Substitutions in a minibinder directed at a calponin-homology domain

The target is a calponin-homology (CH) domain-containing protein from Euteleostomi.

Target sequence: MATQGNKTEGGTDEEFNDIIKWRSDEHDSVQKKTFTKWINAQFSKTGKTPIKDMFSDLKDGKKLLDLLEGLTGSVLTKEKGSTRVHALNNVNKALQVLHQNNVELVNIGGTDIVDGNHKLTLGLIWSIILHWQVSTQACRQLLCTFKLSMYIFT

Starting binder sequence: SEEEEKIKRAMEIIKEIAKILKDESEDAEEFQQGAMVLVSMIQDADDEEDKEDILEYLYYFLMEAFEKKGVENPEEKAKEKVELLKELL

Predicted starting complex, target first:
């Protein structure tokens, strides 16, 4: 029987894996850019310096605490040192504040953030955005219009 | 006024997204909420470059949602909704 192996054998496996990795990297890059801009927009409102790289700049927990101070209105003290234990204490404090505000976090621990885990850092920030962006004037206008339309037309 | 009209039309597009999702499961509600949040971020943006960046993320967000729900031609449908929102926002 004649074989049909004209497109997928050998080298195409590596090219296919490279294409899949490239698409995943592009999506993560767009997520990173969007989330970074959202964080820096919050910092602009509170006079904090912007972050440049969310995966490295959030690792010590200090910028996370700055972000949560602005979002909650509470004072959140930071560790004065810069060791890994200080970073972990800051991040765990931020995670505790999120828990107290009913932000659901699945499988995200303080060490994941201190270690700069990309997926879990993105997941953390998305959960924060979902929780607090809903309370903005723009989102409240959308939600009010949506609920009113559902009520009137049901 | 002009802003109220843009919000009404954006809500119509969000309703169409909900219909495309076809499912009242918790996943469908999360995708709808995510879309509303991203649209609100576009409205809050001051810079056109920032708006375009968020629109690009919204495209990937919707494409992934439509793929997960088994919607036909998810890339084409996601692009269509994003282009409509781009004109409004």
């Amino acid at each position: 029987m004649a074989t049909q192996g004209n497109k997928t054998e050998g080298g195409t496996d590596e090219e296919f894996n490279d294409i899949i990795k490239w698409r995943s990297d592009e999506h993560d890059s767009v997520q990173k850019k969007t989330f970074t801009k959202w964080i820096n927009a919050q910092f602009s409102k509170t006079g904090k310096t912007p972050i440049k790289d969310m995966f490295s700049d959030l690792k010590d927990g200090k910028k996370l605490l700055d972000l949560l101070e602005g979002l909650t209105g509470s004072v959140l003290t930071k560790e004065k040192g810069s060791t890994r234990v200080h970073a972990l204490n800051n991040v765990n404090k931020a995670l505790q504040v999120l828990h107290q505000n009913n932000v659901e976090l699945v499988n995200i621990g303080g060490t994941d953030i201190v270690d700069g885990n990309h997926k879990l850092t993105l997941g953390l920030i998305w959960s924060i955005i979902l929780h607090w962006q809903v309370s903005t004037q723009a989102c409240r206008q959308l939600l009010c219009t949506f609920k009113l339309s559902m009520y009137i037309f049901t | 006024s002009e802003e109220e009209e843009k919000i009404k039309r954006a809500m119509e597009i969000i309703k169409e997204i909900a219909k495309i999702l076809k499912d009242e499961s918790e996943d469908a509600e999360e995708f709808q909420q995510g879309a509303m949040v991203l649209v609100s971020m576009i409205q809050d943006a001051d810079d056109e470059e920032d708006k375009e960046d968020i629109l690009e993320y919204l495209y990937y967000f919707l494409m992934e949602a439509f793929e997960k729900k088994g919607v036909e031609n998810p890339e084409e449908k996601a692009k269509e909704k994003v282009e409509l929102l781009k004109e409004l926002l």

All structures and binding effects described here are inferred by computation, and none has been measured.

1. The starting design is the first parent, the design against which mutants are compared, and receives Gln32His, Leu38Met and Asp53Ala. In helix 2, Gln32 lies against target Phe146 and Leu38 against target Trp126, while Asp53 in helix 3 forms salt bridges with target Lys33 and Lys37. The mutant is predicted to bind much more weakly and is discarded. Met38 still meets the tryptophan, but His32 has no stable partner and Ala53 only rests against target Lys33. Removing a polar group beside the lysines while loosening the contact with the phenylalanine may explain the decline.

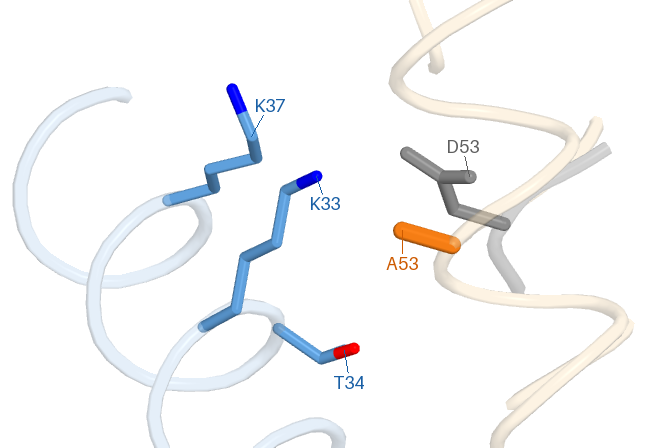
Asp53Ala beside target Lys33, Thr34 and Lys37, with the old side chain in gray, the new one in orange and target residues in blue. In every panel, a dashed line is a polar contact in that particular model; the discussion ignores those that don't recur across predictions.

2. This mutant combines Ile7Leu, Ser40Phe and Asp53His. Ile7 in helix 1 contacts target Gln141 and Leu142, and Asp53 pairs with the target lysines. Ser40 in helix 2 hydrogen-bonds to target Gln133 and sits against target Ala138 and Cys139. The modelled interface deteriorates sharply, and the parent stays. No reliable binding arrangement emerges, so new contacts cannot be assigned. A phenyl ring may be too large for the serine's site, although the other substitutions could contribute.

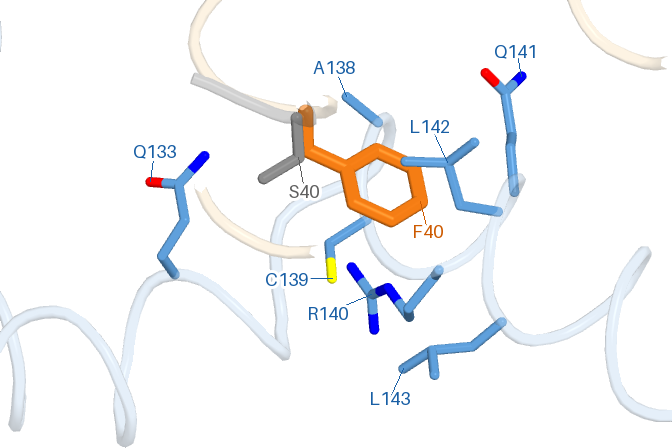
Ser40Phe, superimposed on the parent's pose, with target Gln133 and Ala138 to Leu143.

3. The substitutions are Ile7Val, Gly34Val and Glu56Asp. Ile7 lies against target Gln141 and Leu142, and Gly34 in helix 2 grazes target Trp126 and Leu130. Glu56 in helix 3 contacts target Val30, near the like charge of target Glu26. The set is predicted to be highly damaging and is dropped. The shorter Val7 and Asp56 hardly reach the target. Val34 presses against target Trp126, the binder shifts, and its Leu38 loses that ring. The branched valine may displace helix 2 where glycine allowed a close approach.

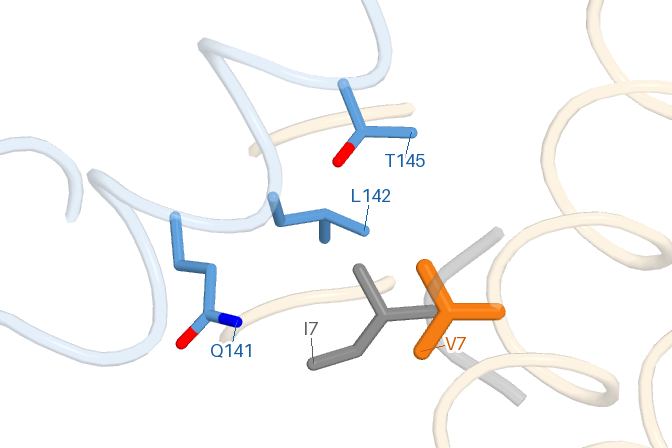
Ile7Val with target Gln141, Leu142 and Thr145.

4. Ser40Ile and Met41Ile alter adjacent residues of helix 2. The serine hydrogen-bonds to target Gln133, and the methionine lies against target Trp38 and Gln133. The mutant is predicted to bind worse, so the parent is kept. Ile41 retains the methionine's partners, while Ile40 contacts target Cys139 and Leu142 but cannot form the side-chain hydrogen bond. Binder Val39 loses target Leu142, and helix 1 also gives up contacts, suggesting that the added bulk disturbs the neighbouring packing.

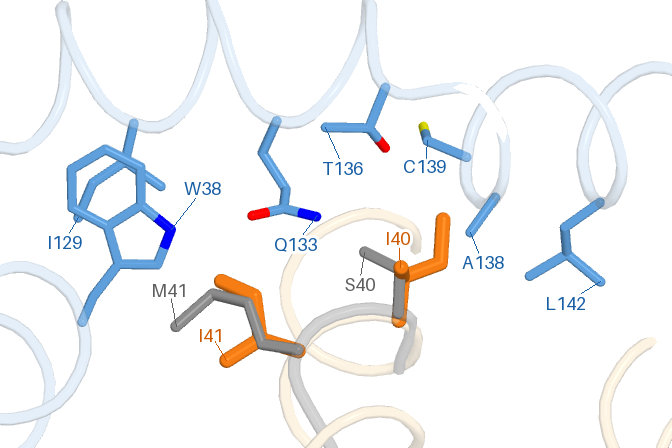
Ser40Ile and Met41Ile amid target residues including Trp38, Gln133, Cys139 and Leu142.

5. Asp44Lys, Asp50Glu and Asp53Gln replace three binder aspartates. Asp44 in helix 2 hydrogen-bonds to target Gln133. In helix 3, Asp50 pairs with target Lys37, and Asp53 with target Lys33 and Lys37. The combination is predicted to be strongly deleterious and is rejected. The mutant has no dependable docked structure. It is less negative near a basic part of the target, which plausibly reduces attraction, but no single substitution can be blamed.

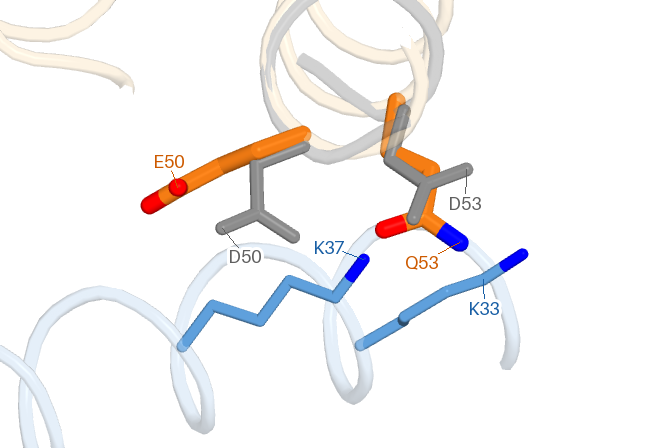
Asp53Gln and Asp50Glu, superimposed on the parent's pose, with target Lys33 and Lys37.

6. Ile7Leu is combined with Met36Ile and Asp44Asn. Ile7 touches target Gln141 and Leu142, Met36 in helix 2 lies against target Leu142 and Leu143, and Asp44 bonds to target Gln133. The substitutions are predicted to be neutral, and the parent is unchanged. Leu7 keeps target Leu142, and Ile36 adds target Phe146 to the methionine's partners. Neither Asn44 nor binder Ser40 now hydrogen-bonds to the target glutamine, so better hydrophobic packing may be offsetting a polar loss.

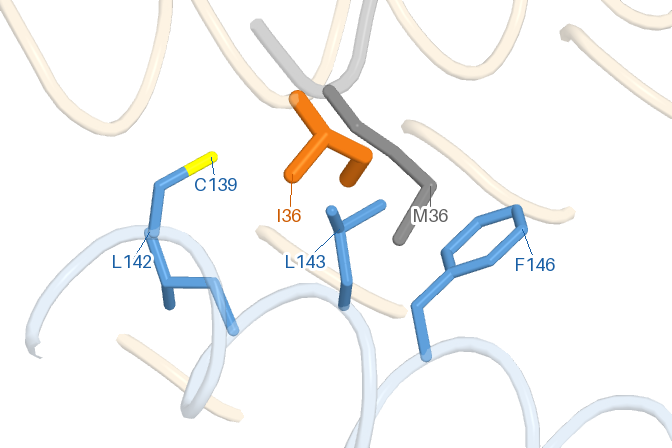
Met36Ile with target Cys139, Leu142, Leu143 and Phe146.

7. This mutant carries Glu3His and Asp53Glu. Glu3, at the start of helix 1, has no lasting target contact, whereas Asp53 bridges target Lys33 and Lys37. The pair is predicted to be tolerated without gain and is not adopted. His3 hydrogen-bonds to target Gln141, and the longer Glu53 pairs with target Lys37 alone. These changes may cancel, or such peripheral polar contacts may contribute little.

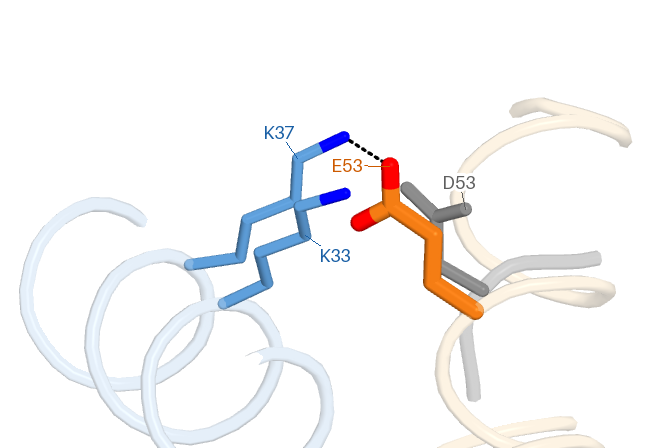
Asp53Glu with target Lys33 and Lys37.

8. Ile14Leu and Met36Val change hydrophobic residues in helices 1 and 2. Ile14 only brushes target Leu142, and Met36 contacts target Leu142 and Leu143. The mutant is predicted to bind more tightly and becomes the parent. Val36 reaches both leucines and target Phe146, which Leu14 also approaches lightly, although binder Ile7 loses its packing on the target. A compact branched side chain at position 36 may fit this patch more snugly than flexible methionine, but its effect cannot be separated from that of Leu14.

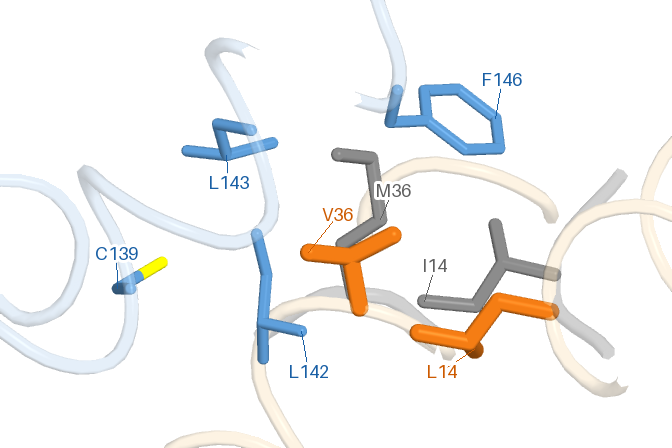
Met36Val and Ile14Leu with target Cys139, Leu142, Leu143 and Phe146.

9. Val37Ile, Ser40Leu and Asp44Trp enlarge side chains along one face of helix 2. Val37 contacts target Leu130 and Gln133, and both Ser40 and Asp44 hydrogen-bond to that glutamine. The mutant is predicted to bind far worse and is set aside. Its position on the target cannot be established with confidence. Crowding around the glutamine, together with the loss of its polar partners, is a plausible cause.

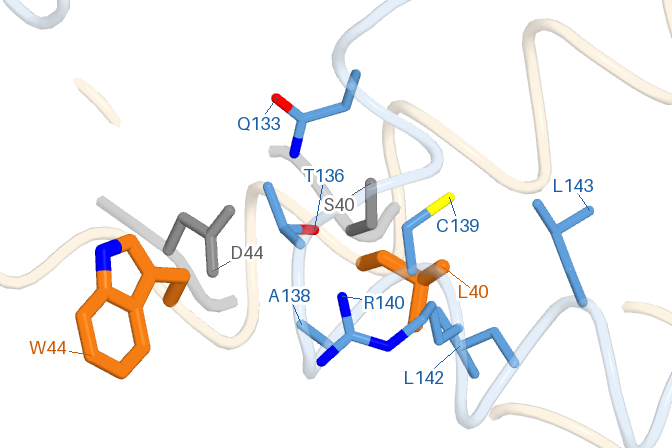
Asp44Trp and Ser40Leu, superimposed on the parent's pose, near target Gln133, Ala138 and Cys139.

10. The substitutions are Gln33Lys, Asp44Glu and Asp53Asn. Gln33 in helix 2 skims target Leu130 and Val134, Asp44 bonds to target Gln133, and Asp53 pairs with the target lysines. The modelled interface improves, and all three pass into the new parent. Binder Lys33 lies against target Leu130 and Val134, presumably through its hydrocarbon stem. Glu44 keeps the hydrogen bond and adds contact with target Ala138. Asn53 exchanges the salt bridges for hydrogen bonds to target Thr34 and the backbone of target Val30. Whichever substitution drives the gain, a charge at position 53 appears dispensable here.

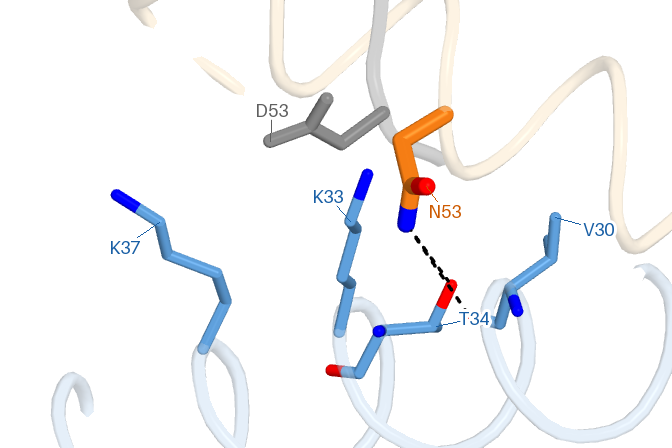
Asp53Asn with target Val30, Lys33, Thr34 and Lys37.

11. Lys15Phe, Lys33Val and Val37His are introduced together. Lys15 in helix 1 touches target Ser149, binder Lys33 covers target Leu130 and Val134, and Val37 contacts target Leu130 and Gln133. The modelled interface deteriorates severely, and the parent is retained. No credible complex is obtained. A polar ring may fit poorly in the central site of Val37, and Val33 may lack the lysine's reach, though Phe15 could also be responsible.

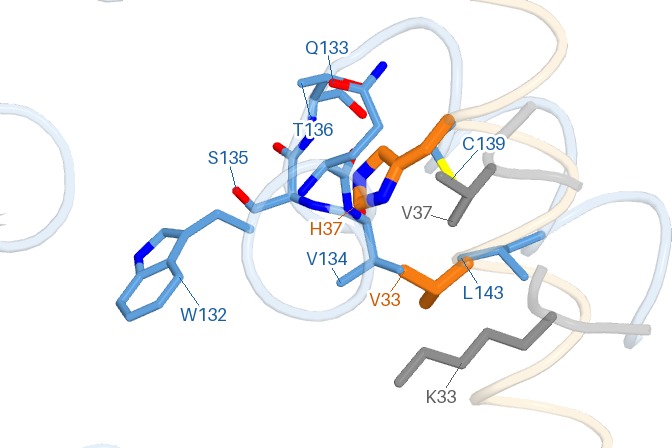
Val37His and Lys33Val, superimposed on the parent's pose, with target Trp132 to Thr136, Cys139 and Leu143.

12. This mutant contains Ala18Val, Gly34His and Asp50Asn. Ala18 in helix 1 contacts target Phe146, Gly34 lies lightly by target Trp126 and Leu130, and Asp50 pairs with target Lys37. The set is predicted to be neutral and is not carried forward. His34 packs against both of the glycine's neighbours and hydrogen-bonds to the tryptophan, so this position can accommodate a side chain. Val18 loses contact, and binder Asn53 loses its hydrogen bonds. Asn50 still touches target Lys37 while binder Asp47 takes over the salt bridge, so gains and losses may balance.

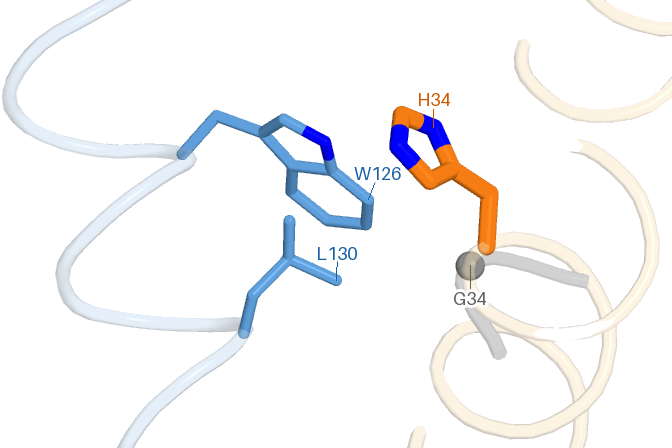
Gly34His with target Trp126 and Leu130.

13. Tyr57Trp is paired with Glu75Met. Tyr57 in helix 3 spans target His27, Val30, Gln31, Thr34, Phe35 and Trp126 and hydrogen-bonds to the glutamine. Glu75 in helix 4 forms a salt bridge with target Arg23. The mutant is predicted to bind much more weakly and is discarded. Trp57 keeps only target His27, Val30 and Gln31, without the hydrogen bond, and Met75 makes no stable contact. Poor seating of the larger ring, loss of the charge pair, or both could be responsible.

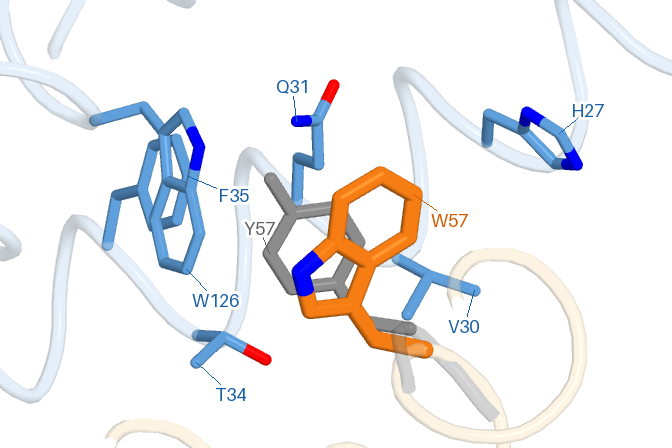
Tyr57Trp with target His27, Val30, Gln31, Thr34, Phe35 and Trp126.

14. Lys15Asn and Ser40Tyr replace the lysine that touches target Ser149 and the serine that bonds to target Gln133. Together they are predicted to be deleterious, and the parent stands. Asn15 scarcely reaches the target. Tyr40 spreads over target Gln133, Ala138, Cys139 and Leu142 without hydrogen-bonding to the glutamine. Binder Met41 and Glu44 lose their hold on that glutamine, and binder Val39 loses target Leu142. As with isoleucine, the larger residue seems to gain contacts at its neighbours' expense.

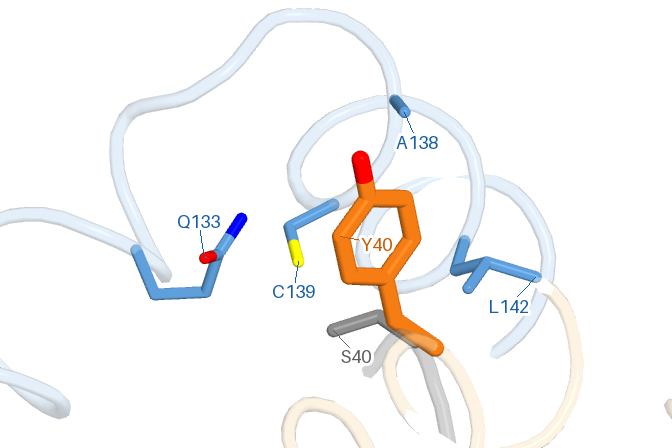
Ser40Tyr with target Gln133, Ala138, Cys139 and Leu142.

15. Ser40Thr is combined with Tyr57Asn. Ser40 bonds to target Gln133, and Tyr57 covers the surface around target Val30, Gln31 and Thr34. The pair is predicted to be very damaging and is rejected. The model yields no trustworthy placement of the binder. Threonine keeps a hydroxyl but adds a methyl group to an apparently tight site, and asparagine puts a polar amide where a ring supplied nonpolar packing. Either could account for the result.

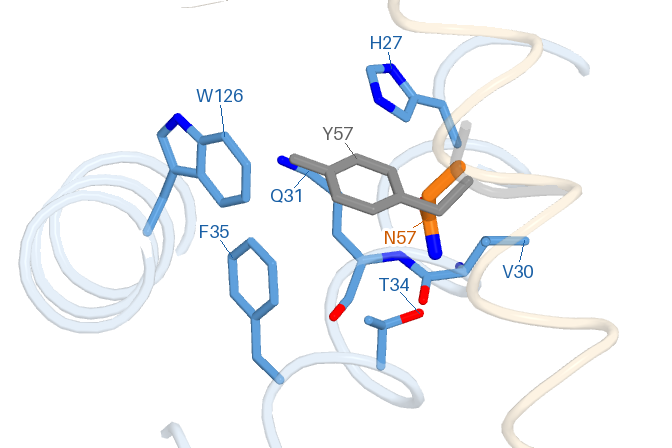
Tyr57Asn, superimposed on the parent's pose, with target His27, Val30, Gln31, Thr34, Phe35 and Trp126.

16. The substitutions are Lys15Val, Tyr57Val and Met63Leu. Lys15 touches target Ser149, Tyr57 makes its broad contact and hydrogen bond at target Gln31, and Met63 in helix 3 grazes target Arg23. The mutant is predicted to bind better and becomes the parent. Val15 lies against target Phe146, Ser149 and Met150, a largely nonpolar patch that probably suits valine better than lysine. Val57 keeps target Val30, Gln31 and Thr34, and binder Phe61 gains target His27. Leu63 remains marginal, and binder Asn53 loses its hydrogen bonds. The gain cannot be apportioned, but position 57 evidently does not require an aromatic ring in this setting.

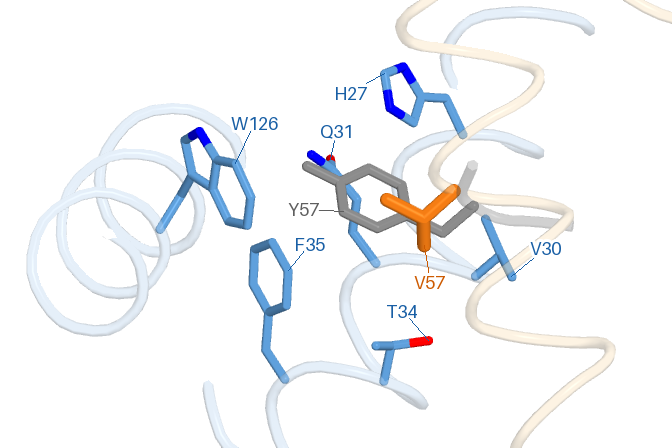
Tyr57Val with target His27, Val30, Gln31, Thr34, Phe35 and Trp126.

17. This mutant carries Glu12Gln, Met41Leu and Asn73Leu. Glu12 in helix 1 brushes target Ser149, Met41 contacts target Trp38 and Gln133, and the loop residue Asn73 has no steady partner. The set is predicted to be tolerated but no better, so the parent remains. Gln12 and Leu73 engage the target no more than before, and Leu41 keeps only the glutamine. Binder Phe61 loses target His27 and Trp126, while binder Lys19 gains target Met150. The contacts do not clearly explain why the losses cost so little.

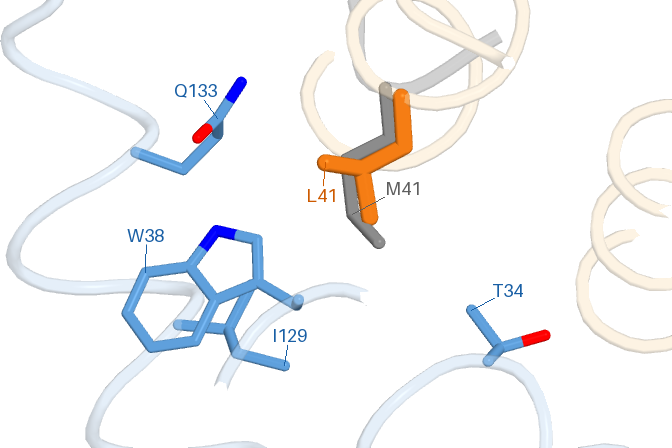
Met41Leu with target Thr34, Trp38, Ile129 and Gln133.

18. Met41Leu is paired with Ala65Gly. Met41 lies against target Trp38 and Gln133, and Ala65 in helix 3 makes no consistent target contact. The modelled interface is essentially as good as the parent's, and neither substitution is adopted. Gly65 remains out of contact. Leu41 again keeps the glutamine but not the tryptophan, and binder Phe61 again loses its partners. The two leucine mutants suggest that these contacts contribute only modestly.

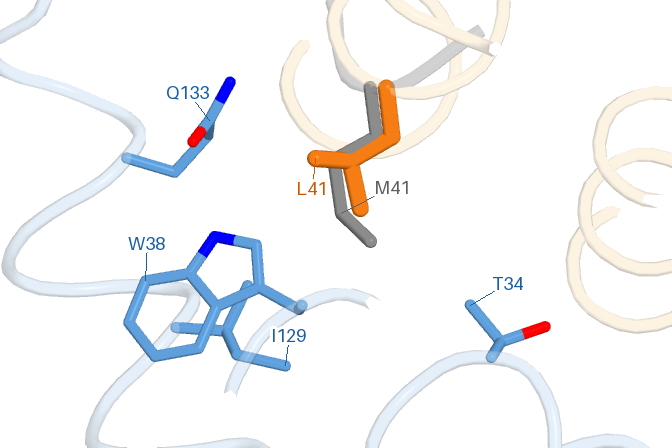
Met41Leu, in the mutant also carrying Ala65Gly, with target Thr34, Trp38, Ile129 and Gln133.

The best design is mutant 16, which carries Ile14Leu, Lys15Val, Gln33Lys, Met36Val, Asp44Glu, Asp53Asn, Tyr57Val and Met63Leu. It is predicted to bind far more tightly than the starting design, and its interface is modelled with confidence.

Final binder sequence: SEEEEKIKRAMEILVEIAKILKDESEDAEEFQKGAVVLVSMIQEADDEEDKENILEVLYYFLLEAFEKKGVENPEEKAKEKVELLKELL

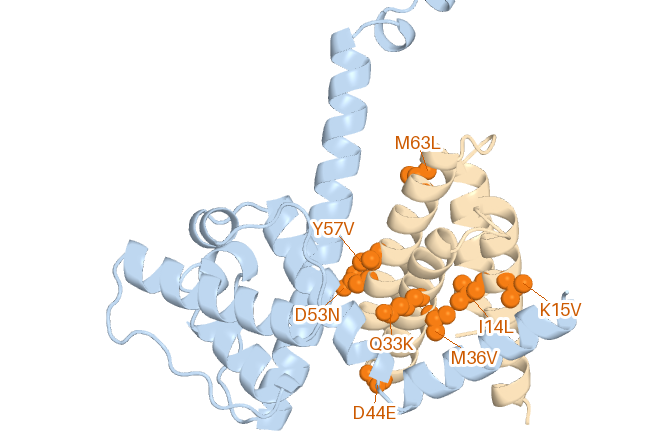
The final complex, with the target in pale blue, the binder in pale orange and side chains that differ from the start as orange spheres.

The predictions favor compact hydrophobic packing around a small polar centre, although every substitution was assessed alongside others. Binder Met11, Leu14, Val15, Val36 and Val39 cover the patch formed by target Leu142, Leu143, Phe146 and Met150. Binder Val37, Leu38 and Lys33 cover target Trp126, Leu130 and Val134. Between these patches, target Gln133 is best served by serine at binder position 40 and an acidic residue at 44, with methionine or leucine at 41. On helix 3, Val57 and Tyr60 pack around target Val30, and position 53 accepts aspartate, glutamate or asparagine. At the edges, binder Asp50 pairs with target Lys37, and binder Glu67 and Glu75 with target Arg23.

The predictions argue most consistently against anything larger than serine at binder position 40. More tentatively, they disfavor enlarging Val37, placing valine at 34, lysine or tryptophan at 44, or tryptophan or asparagine at 57, and removing the acid that faces target Arg23 from position 75.